Interviewer: The target is the regulatory protein RecX from Porphyromonas, possibly just one domain of it: MDTEILNKAKYYCARAERSPRNLRLFLMRREVPSDEIDEYLTLLEEGRYYDPQRYAESYARTRYRDMSQGPRKIRQALRMQEVPTEIIDAVLPEIIEEEEPNYSLAELLESKLRRTSARTPRALFDKMMRYGVGRGYQPSEVYEALQEVLQAMREEEEESESEEV

The starting design is an 88-residue minibinder: RLFLPLDAGLPPEERERRDRRLEPNAGMLLEAFALPEVQNKEPDSPILQQYEGYTEDQRRPDDIDPDDEEELAELEADRRALLFDDDD

The two are predicted to dock like this:
């Protein structure tokens, strides 16, 4: 255990919430042997400098609420940051229950529909499905949201025609 | 109702050009939902199973609209946020 490196890691954690991957790379860059890294992370967590659950909560809330990303994308991103699956399973369902995205899936899909192009009906459907699933939503959710977009457009068209009389 | 405020602030002629895509695209999407291979919406249907496990980093060149600057900027920002830590 190198006390100078540990103190640098404490300062690094004080500046922002850090993922397990952030700390692993920080320590590796300072030539900490790979078999000693877990000891540093344990000390940092016991000292309350490092909180991977709080990192996951902050990340998931920002991505779900503020950026309207779906749960599957958020989970993948947290795994890439090396957040333990146990933490993700504890955090992500609570965020989804407590928060609501700034833009609904239907609103995102309508915006994409305005900006996309395709040669055939089937190709357009593929692009819209891949866009929604790529944002982390389930295929059935995207399918239903696309129908919701079309229904809402039909209702607006009918209301506009009624007002012209 | 479903119109996003993201189109606010665009120049009028650029907004009109973007809105011209909506009616044809809505018509094409309606046609797509009439296709037999699309109509089975059960979660285990062949059409929905086609997209199970798809991730954004598996996007094909045909999935990208090169003039969709909003989507391209978002993809780049996500990639940078996952790959870079420039605080150390």
């Amino acid at each position: 255990m190198d006390t100078e490196i540990l103190n640098k890691a404490k300062y690094y954690c004080a500046r922002a919430e850090r993922s397990p991957r952030n700390l692993r790379l920080f320590l590796m860059r300072r030539e900490v042997p790979s078999d000693e890294i877990d000891e540093y992370l344990t000390l940092l967590e016991e000292g309350r400098y490092y909180d991977p659950q709080r990192y996951a909560e902050s990340y998931a809330r920002t991505r779900y609420r503020d950026m309207s990303q779906g749960p599957r994308k958020i989970r993948q991103a947290l795994r890439m940051q090396e957040v333990p699956t146990e933490i993700i399973d504890a955090v992500l369902p609570e965020i989804i229950e407590e928060e609501e995205p700034n833009y609904s899936l239907a609103e995102l899909l309508e915006s994409k529909l305005r900006r996309t192009s395709a040669r055939t009906p089937r190709a357009l459907f593929d692009k819209m499905m891949r866009y929604g699933v790529g944002r982390g939503y389930q295929p059935s959710e995207v399918y239903e949201a696309l129908q919701e977009v079309l229904q809402a457009m039909r209702e607006e068209e009918e209301e506009s025609e009624s007002e012209e009389v | 109702r479903l119109f996003l405020p993201l189109d606010a602030g665009l120049p009028p002629e650029e907004r009109e050009r973007r809105d011209r895509r909506l009616e044809p695209n809505a018509g094409m999407l309606l046609e797509a939902f009439a296709l037999p291979e699309v109509q089975n919406k059960e979660p285990d249907s062949p059409i929905l199973q086609q997209y199970e496990g798809y991730t954004e980093d598996q996007r094909r060149p045909d999935d990208i609209d090169p003039d969709d600057e909003e989507e391209l900027a978002e993809l780049e920002a996500d990639r940078r946020a996952l790959l870079f830590d420039d605080d150390d």

How does it sit?

Designer: The binder's first helix lays Leu22, Leu29 and Phe33 on a hydrophobic patch that includes target Leu113, Phe125 and Leu150. Its second helix packs Tyr51 near target Met129, while acidic residues farther along meet the target's lysines and arginines. These structures and binding effects, however plausible, are computed rather than measured.

Interviewer: Could arginine in place of Glu31 and aspartate in place of Glu74 cost the binder some of its grip?

Designer: No, the predicted grip stays about as before, so the starting design remains the running best. Position 31 touches target Pro121 with either charge. Asp74 keeps the salt bridge to target Arg135 and adds one to Lys73, to no clear benefit.

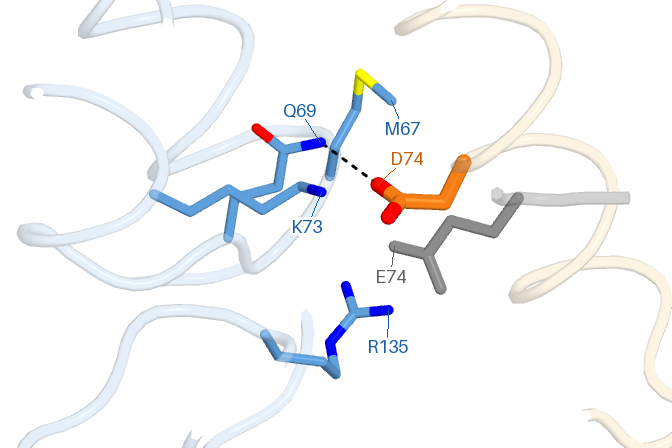
Aspartate in place of Glu74 near target Lys73 and Arg135, with the old side chain gray, the new one orange and target residues blue. Each close-up shows one of several predicted models, with close polar atoms joined by dashes; the text follows the consensus of the predictions, so the two can differ.

Interviewer: If we put glutamine in place of Leu29, leucine in place of Phe33, tyrosine in place of Lys41 and isoleucine in place of Leu83, do we lose affinity?

Designer: Yes, predicted affinity falls sharply. The binder shifts, and positions 29 and 33 both leave target Phe125 and Leu146. A polar amide and a smaller side chain probably suit that greasy patch poorly, though neither is tested alone.

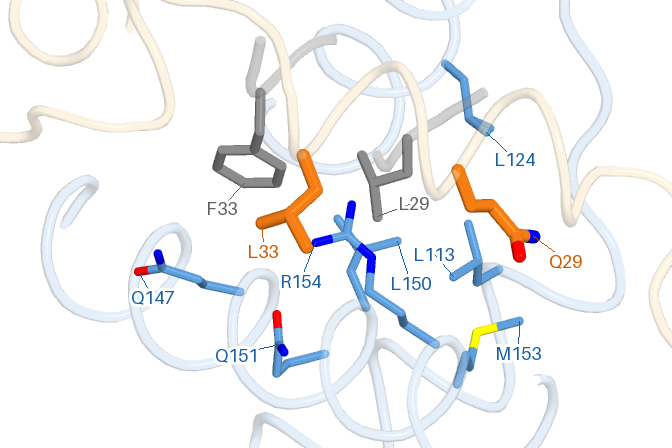
Glutamine in place of Leu29 and leucine in place of Phe33, near target Leu113 and Leu150.

Interviewer: What are methionine in place of Leu29, leucine in place of Glu31, aspartate in place of Ile47 and phenylalanine in place of Asp85 likely to do to binding?

Designer: Likely diminish it greatly. The pose moves, taking Met29 off the hydrophobic patch. Asp47 pairs with target Arg122 but gives up isoleucine's contact with Phe125, which may be a poor trade.

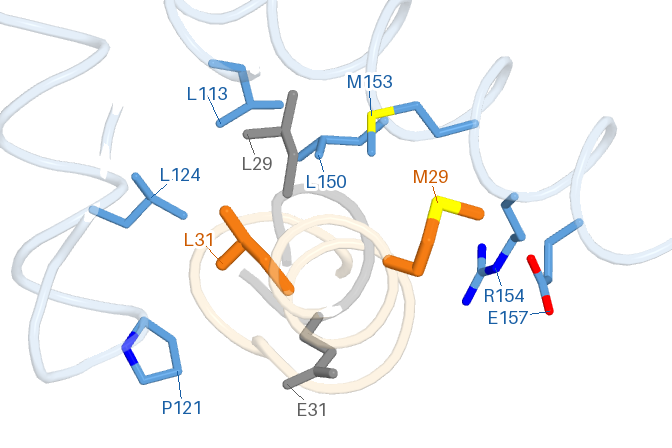
Methionine in place of Leu29 and leucine in place of Glu31 near target Leu124, Leu150 and Glu157, with the old binder laid onto the new pose.

Interviewer: Where does a mutant with leucine in place of Met28 and tyrosine in place of Gly53 land relative to the running best?

Designer: On par in the predictions, so it isn't kept. Leu28 holds target Pro121 and Leu124 but loses Ala118 and Thr120. Tyr53 reaches target Arg130 as binder Tyr54 leaves it, so gains and losses may cancel.

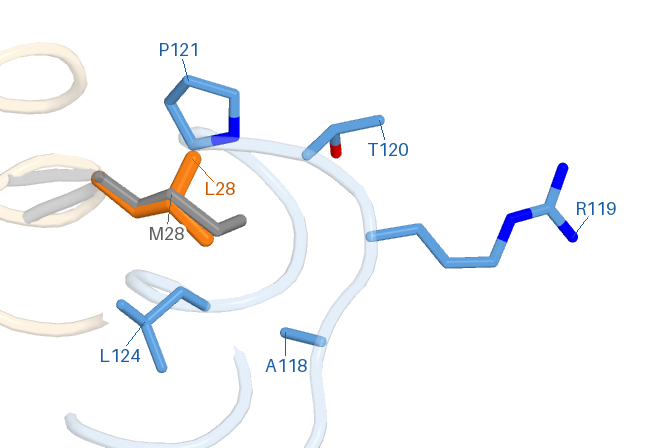
Leucine in place of Met28, near target Pro121 and Leu124.

Interviewer: Could arginine in place of Glu23, glutamate in place of Asp62, isoleucine in place of Leu75 and phenylalanine in place of Ala81 weaken the grip?

Designer: No, the modelled grip tightens, and this becomes the running best. Glu23 sits near target Glu157, so replacing it removes a likely repulsion. Phe81 rests against target Tyr59 and Arg63, where alanine hardly reaches. Either could help, while the new residues at 62 and 75 make no lasting contact.

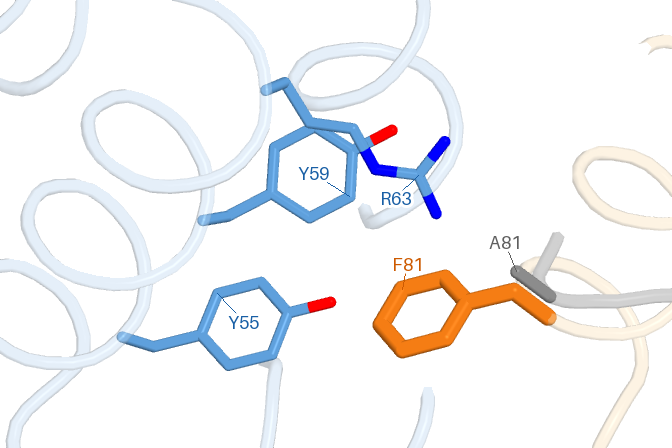
Phenylalanine in place of Ala81, near target Tyr59 and Arg63.

Interviewer: With lysine in place of Arg1, arginine in place of Leu48, glutamate in place of Asp57 and lysine in place of Arg59, do we lose affinity?

Designer: No, predicted affinity is roughly kept, and the running best stands. Arg48 only grazes target Pro139 and Ser140, where leucine fits closely, while Glu57 gains target Met80. The contacts don't really explain the tie.

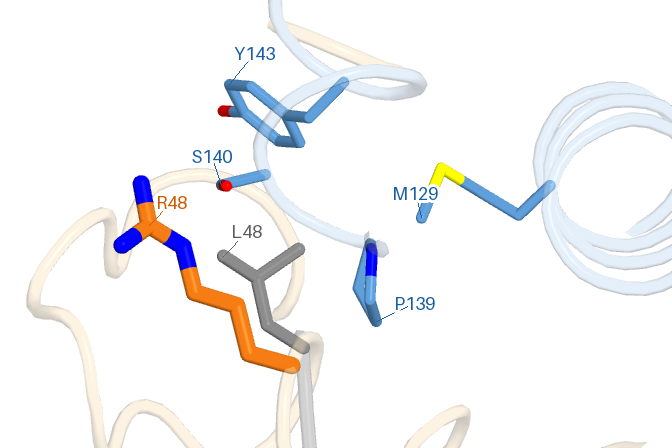
Arginine in place of Leu48, near target Pro139, Ser140 and Tyr143.

Interviewer: What are alanine in place of Leu4, tyrosine in place of Arg23, and leucines in place of Glu52 and Glu71 likely to do?

Designer: Likely diminish binding. The leucines cannot form the glutamates' salt bridges to target Arg72 and Lys112. That may outweigh Tyr23's new contact with target Met153.

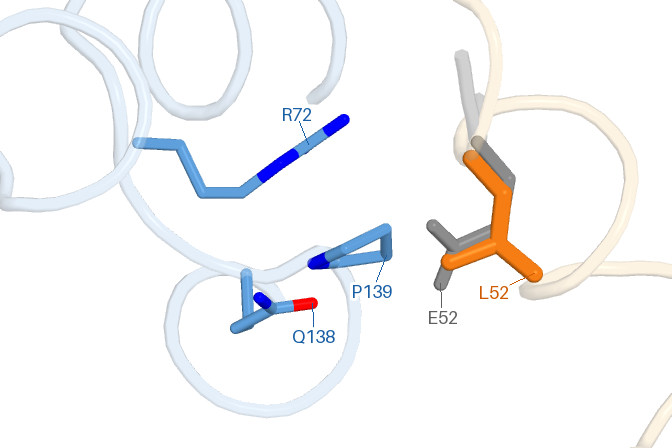
Leucine in place of Glu52, near target Arg72 and Pro139.

Interviewer: Where does the mutant with aspartate in place of Leu22, leucine in place of Phe33, valine in place of Tyr51 and tyrosine in place of Asp78 land?

Designer: Far below the running best, by prediction, with a shifted pose. Asp22 abandons target Leu113 and Met153, Val51 loses the hydrogen bonds to target Arg122 and Asp126, and Tyr78 cannot salt-bridge to target Arg63 or Lys73. Leu33 keeps phenylalanine's partners, so the damage may lie mostly elsewhere.

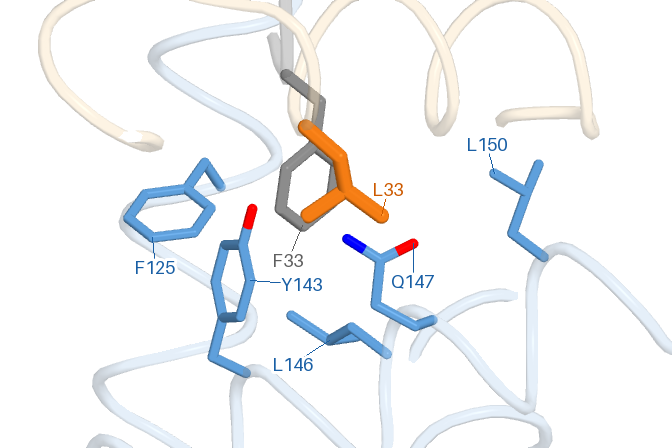
Leucine in place of Phe33, near target Phe125, Tyr143 and Leu150.

Interviewer: Could arginine in place of Phe3, lysine in place of Gln39, glycine in place of Glu56 and alanine in place of Asp57 cost some grip?

Designer: No, the computed grip is much the same, and none is carried forward. Arg3 leaves target Glu110 and Ala152, while Gly56 still bonds to target Gln76 through its backbone. These loop side chains seem dispensable.

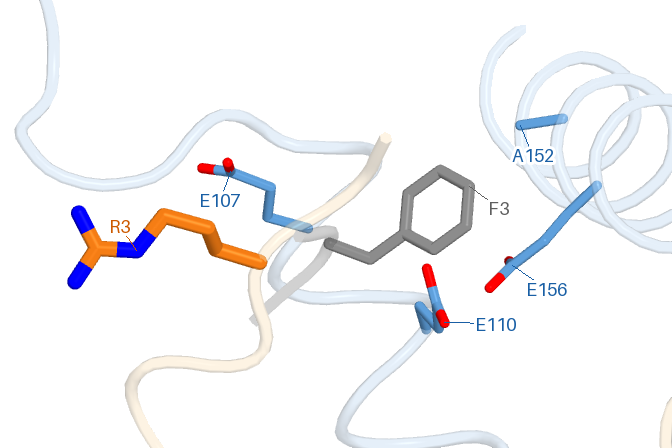
Arginine in place of Phe3, near target Glu107, Glu110 and Ala152.

Interviewer: If we put leucine in place of Phe3, isoleucine in place of Arg23, and lysines in place of Ala32 and Glu71, do we lose affinity?

Designer: Yes, predicted affinity falls steeply. Lys71 loses the salt bridge to target Lys112. Lys32 brings a long, positive side chain against target Arg122, and the binder's other contacts with that arginine drop away. Added positive charge on this basic surface is a plausible cause.

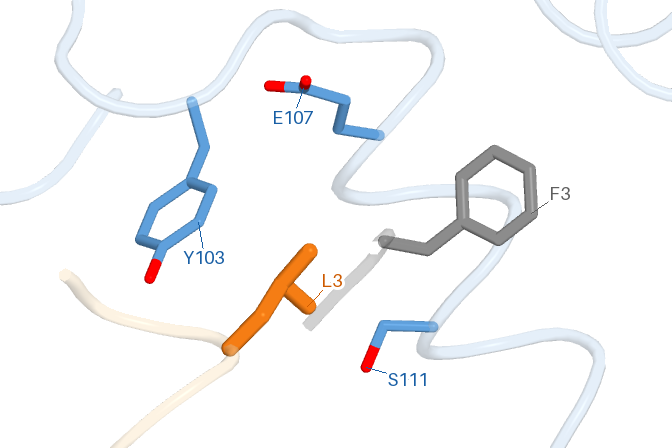
Leucine in place of Phe3 near target Glu107 and Ser111, with the old binder laid onto the new pose.

Interviewer: What are glycine in place of Ala26, tyrosine in place of Glu70, and alanines in place of Glu52 and Glu74 likely to do?

Designer: Likely weaken binding. The glutamates' salt bridges to target Arg72, Arg115 and Arg135 disappear. Glycine also loosens the contact with target Met153 and may destabilize the first helix.

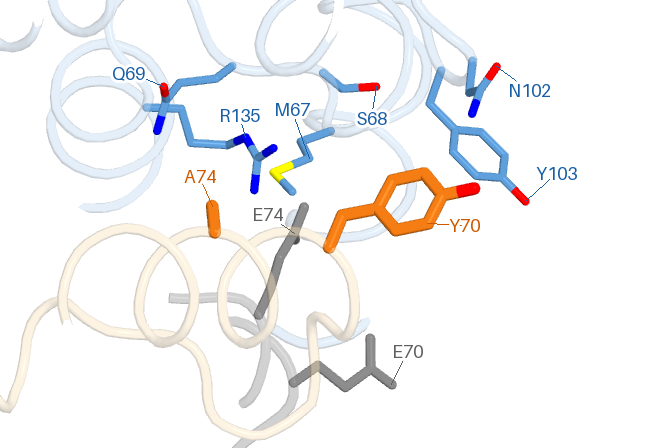
Tyrosine in place of Glu70 and alanine in place of Glu74 near target Tyr103 and Arg135, with the old binder laid onto the new pose.

Interviewer: Where do methionine in place of Leu29, glutamate in place of Tyr51, aspartate in place of Glu74 and tyrosine in place of Phe81 leave us?

Designer: Below the running best in the predictions. This time Met29 keeps leucine's partners, and Tyr81 keeps phenylalanine's. Suspicion falls on Glu51, which loses the ring's contacts with target Phe125, Asp126, Met129 and Arg130.

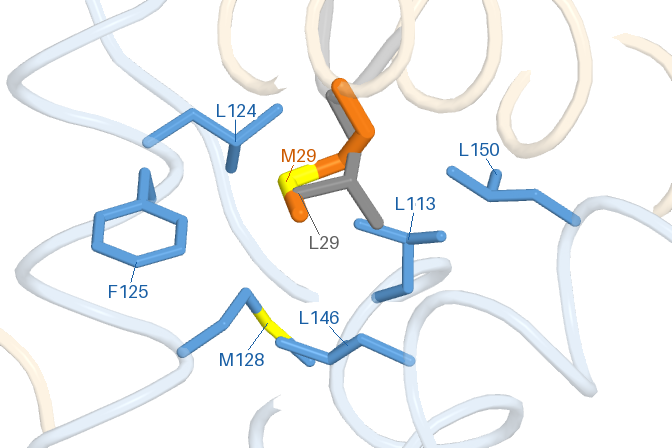
Methionine in place of Leu29, near target Leu113, Phe125 and Leu146.

Interviewer: Could valine in place of Ala32 and leucine in place of Phe81 loosen the grip?

Designer: No, the predicted grip holds, and the running best is unchanged. Val32 touches target Pro121 and Phe125 as alanine does. Leu81 trades target Tyr59 for Met67, suggesting that position needs no ring.

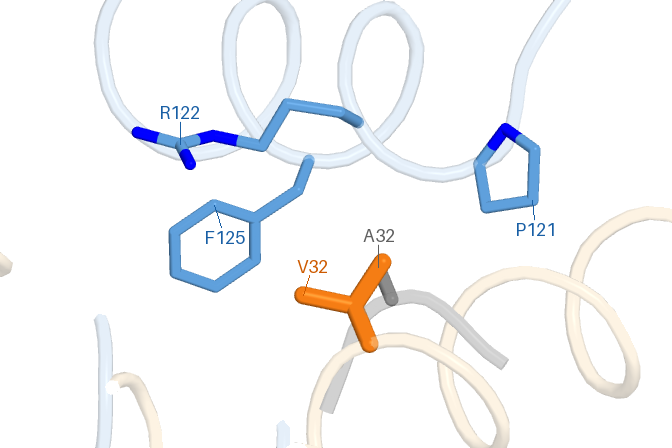
Valine in place of Ala32, near target Pro121 and Phe125.

Interviewer: With leucine in place of Arg23 and serine in place of Tyr51, do we lose affinity?

Designer: Yes, modelled affinity falls. Ser51 retains only target Pro139, losing tyrosine's hydrogen bonds and broad packing. Position 23 has little contact either way, so the missing tyrosine is the likelier cause.

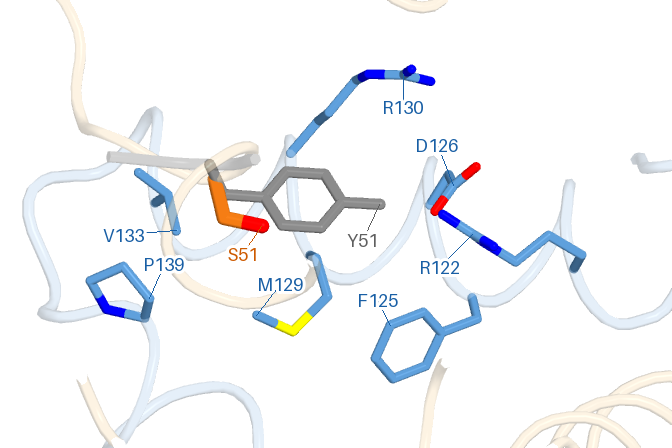
Serine in place of Tyr51, near target Asp126, Met129 and Pro139.

Interviewer: What are lysine in place of Leu30 and phenylalanine in place of Leu82 likely to do to binding?

Designer: Likely very little, and neither is kept. Lys30 still touches target Leu150, despite the like charge of nearby Arg154. Phe82 settles against target Ala77 and Gln81.

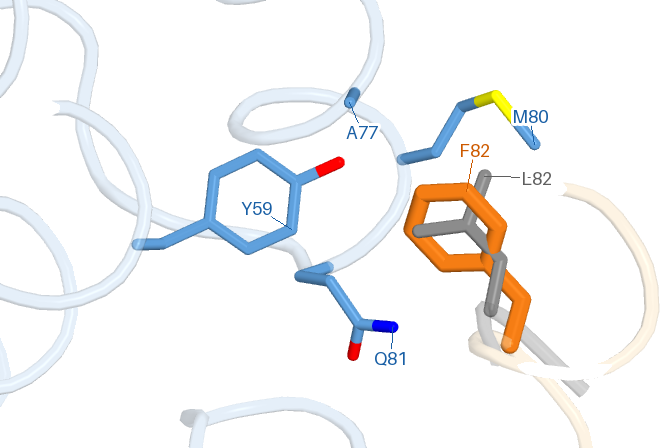
Phenylalanine in place of Leu82, near target Ala77 and Gln81.

Interviewer: Where does the mutant with leucine in place of Asp19 and alanine in place of Pro24 land?

Designer: Above the running best by prediction, so both are carried forward. Leu19 gives up the salt bridge to target Arg114, but binder Asp7 takes it over. Position 24 has no stable target contact before or after. Removing proline may steady the first helix, though the contacts alone don't explain the gain.

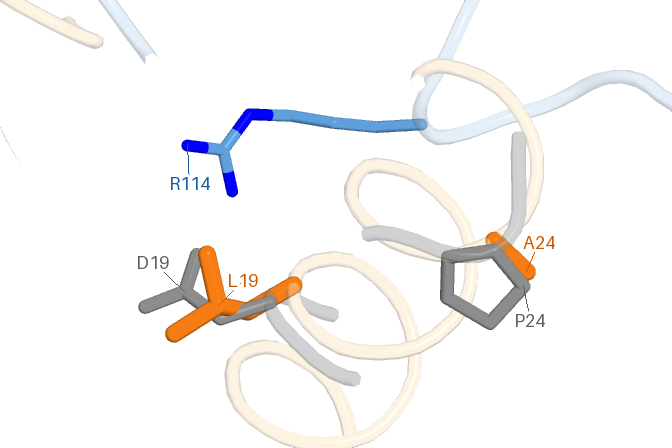
Leucine in place of Asp19 and alanine in place of Pro24, with target Arg114.

Interviewer: Could tyrosine in place of Arg18, glutamate in place of Gln50, tyrosine in place of Glu52 and tryptophan in place of Asp86 cost some grip?

Designer: Yes, the predicted grip loosens. Salt bridges to target Arg72 and Arg15 vanish, and Glu50 pairs with target Arg122 but sits near the like-charged Asp126. Tyr18 relieves a possible repulsion with target Arg115, apparently not enough to compensate.

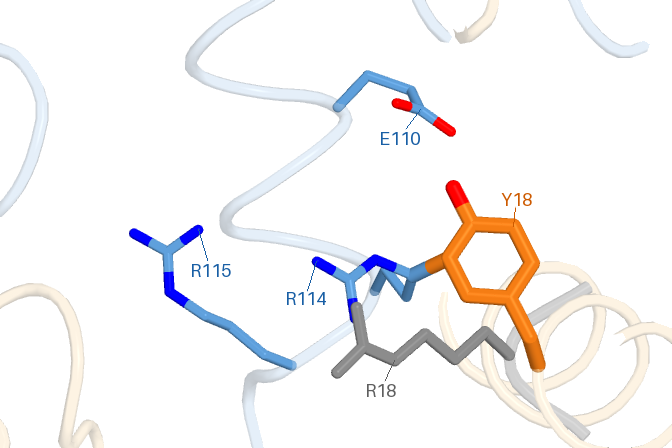
Tyrosine in place of Arg18, near target Arg114 and Arg115.

Interviewer: Which design is best overall?

Designer: The one carrying Leu19, Arg23, Ala24, Glu62, Ile75 and Phe81. It is predicted to bind far better than the start, with a confidently modelled interface.

Its sequence is: RLFLPLDAGLPPEERERRLRRLRANAGMLLEAFALPEVQNKEPDSPILQQYEGYTEDQRRPEDIDPDDEEELAEIEADRRFLLFDDDD

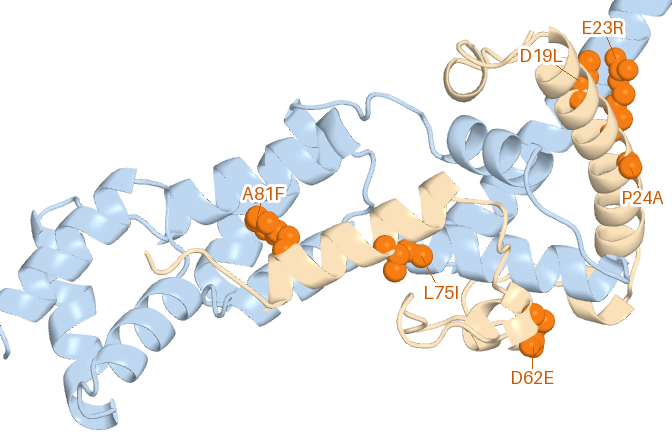
The final complex, with the target pale blue, the binder pale orange and side chains that differ from the start as orange spheres.

Interviewer: What does this target want from a binder?

Designer: Mutations come in groups here, so each position's role is an inference. The predictions favor hydrophobic side chains at binder positions 22, 29, 33 and 47, covering target Leu113, Phe125 and Leu150, with a small residue at 32. They favor tyrosine at 51, which both packs and hydrogen-bonds, and a sizeable hydrophobic residue at 81.

They also favor acids at 52, 71, 74 and 78, facing the target's arginines and lysines. Avoid stripping those charges, putting polar groups into the hydrophobic patch or shrinking Tyr51. An acid at 23, near target Glu157, and proline or glycine within the first helix also look best avoided.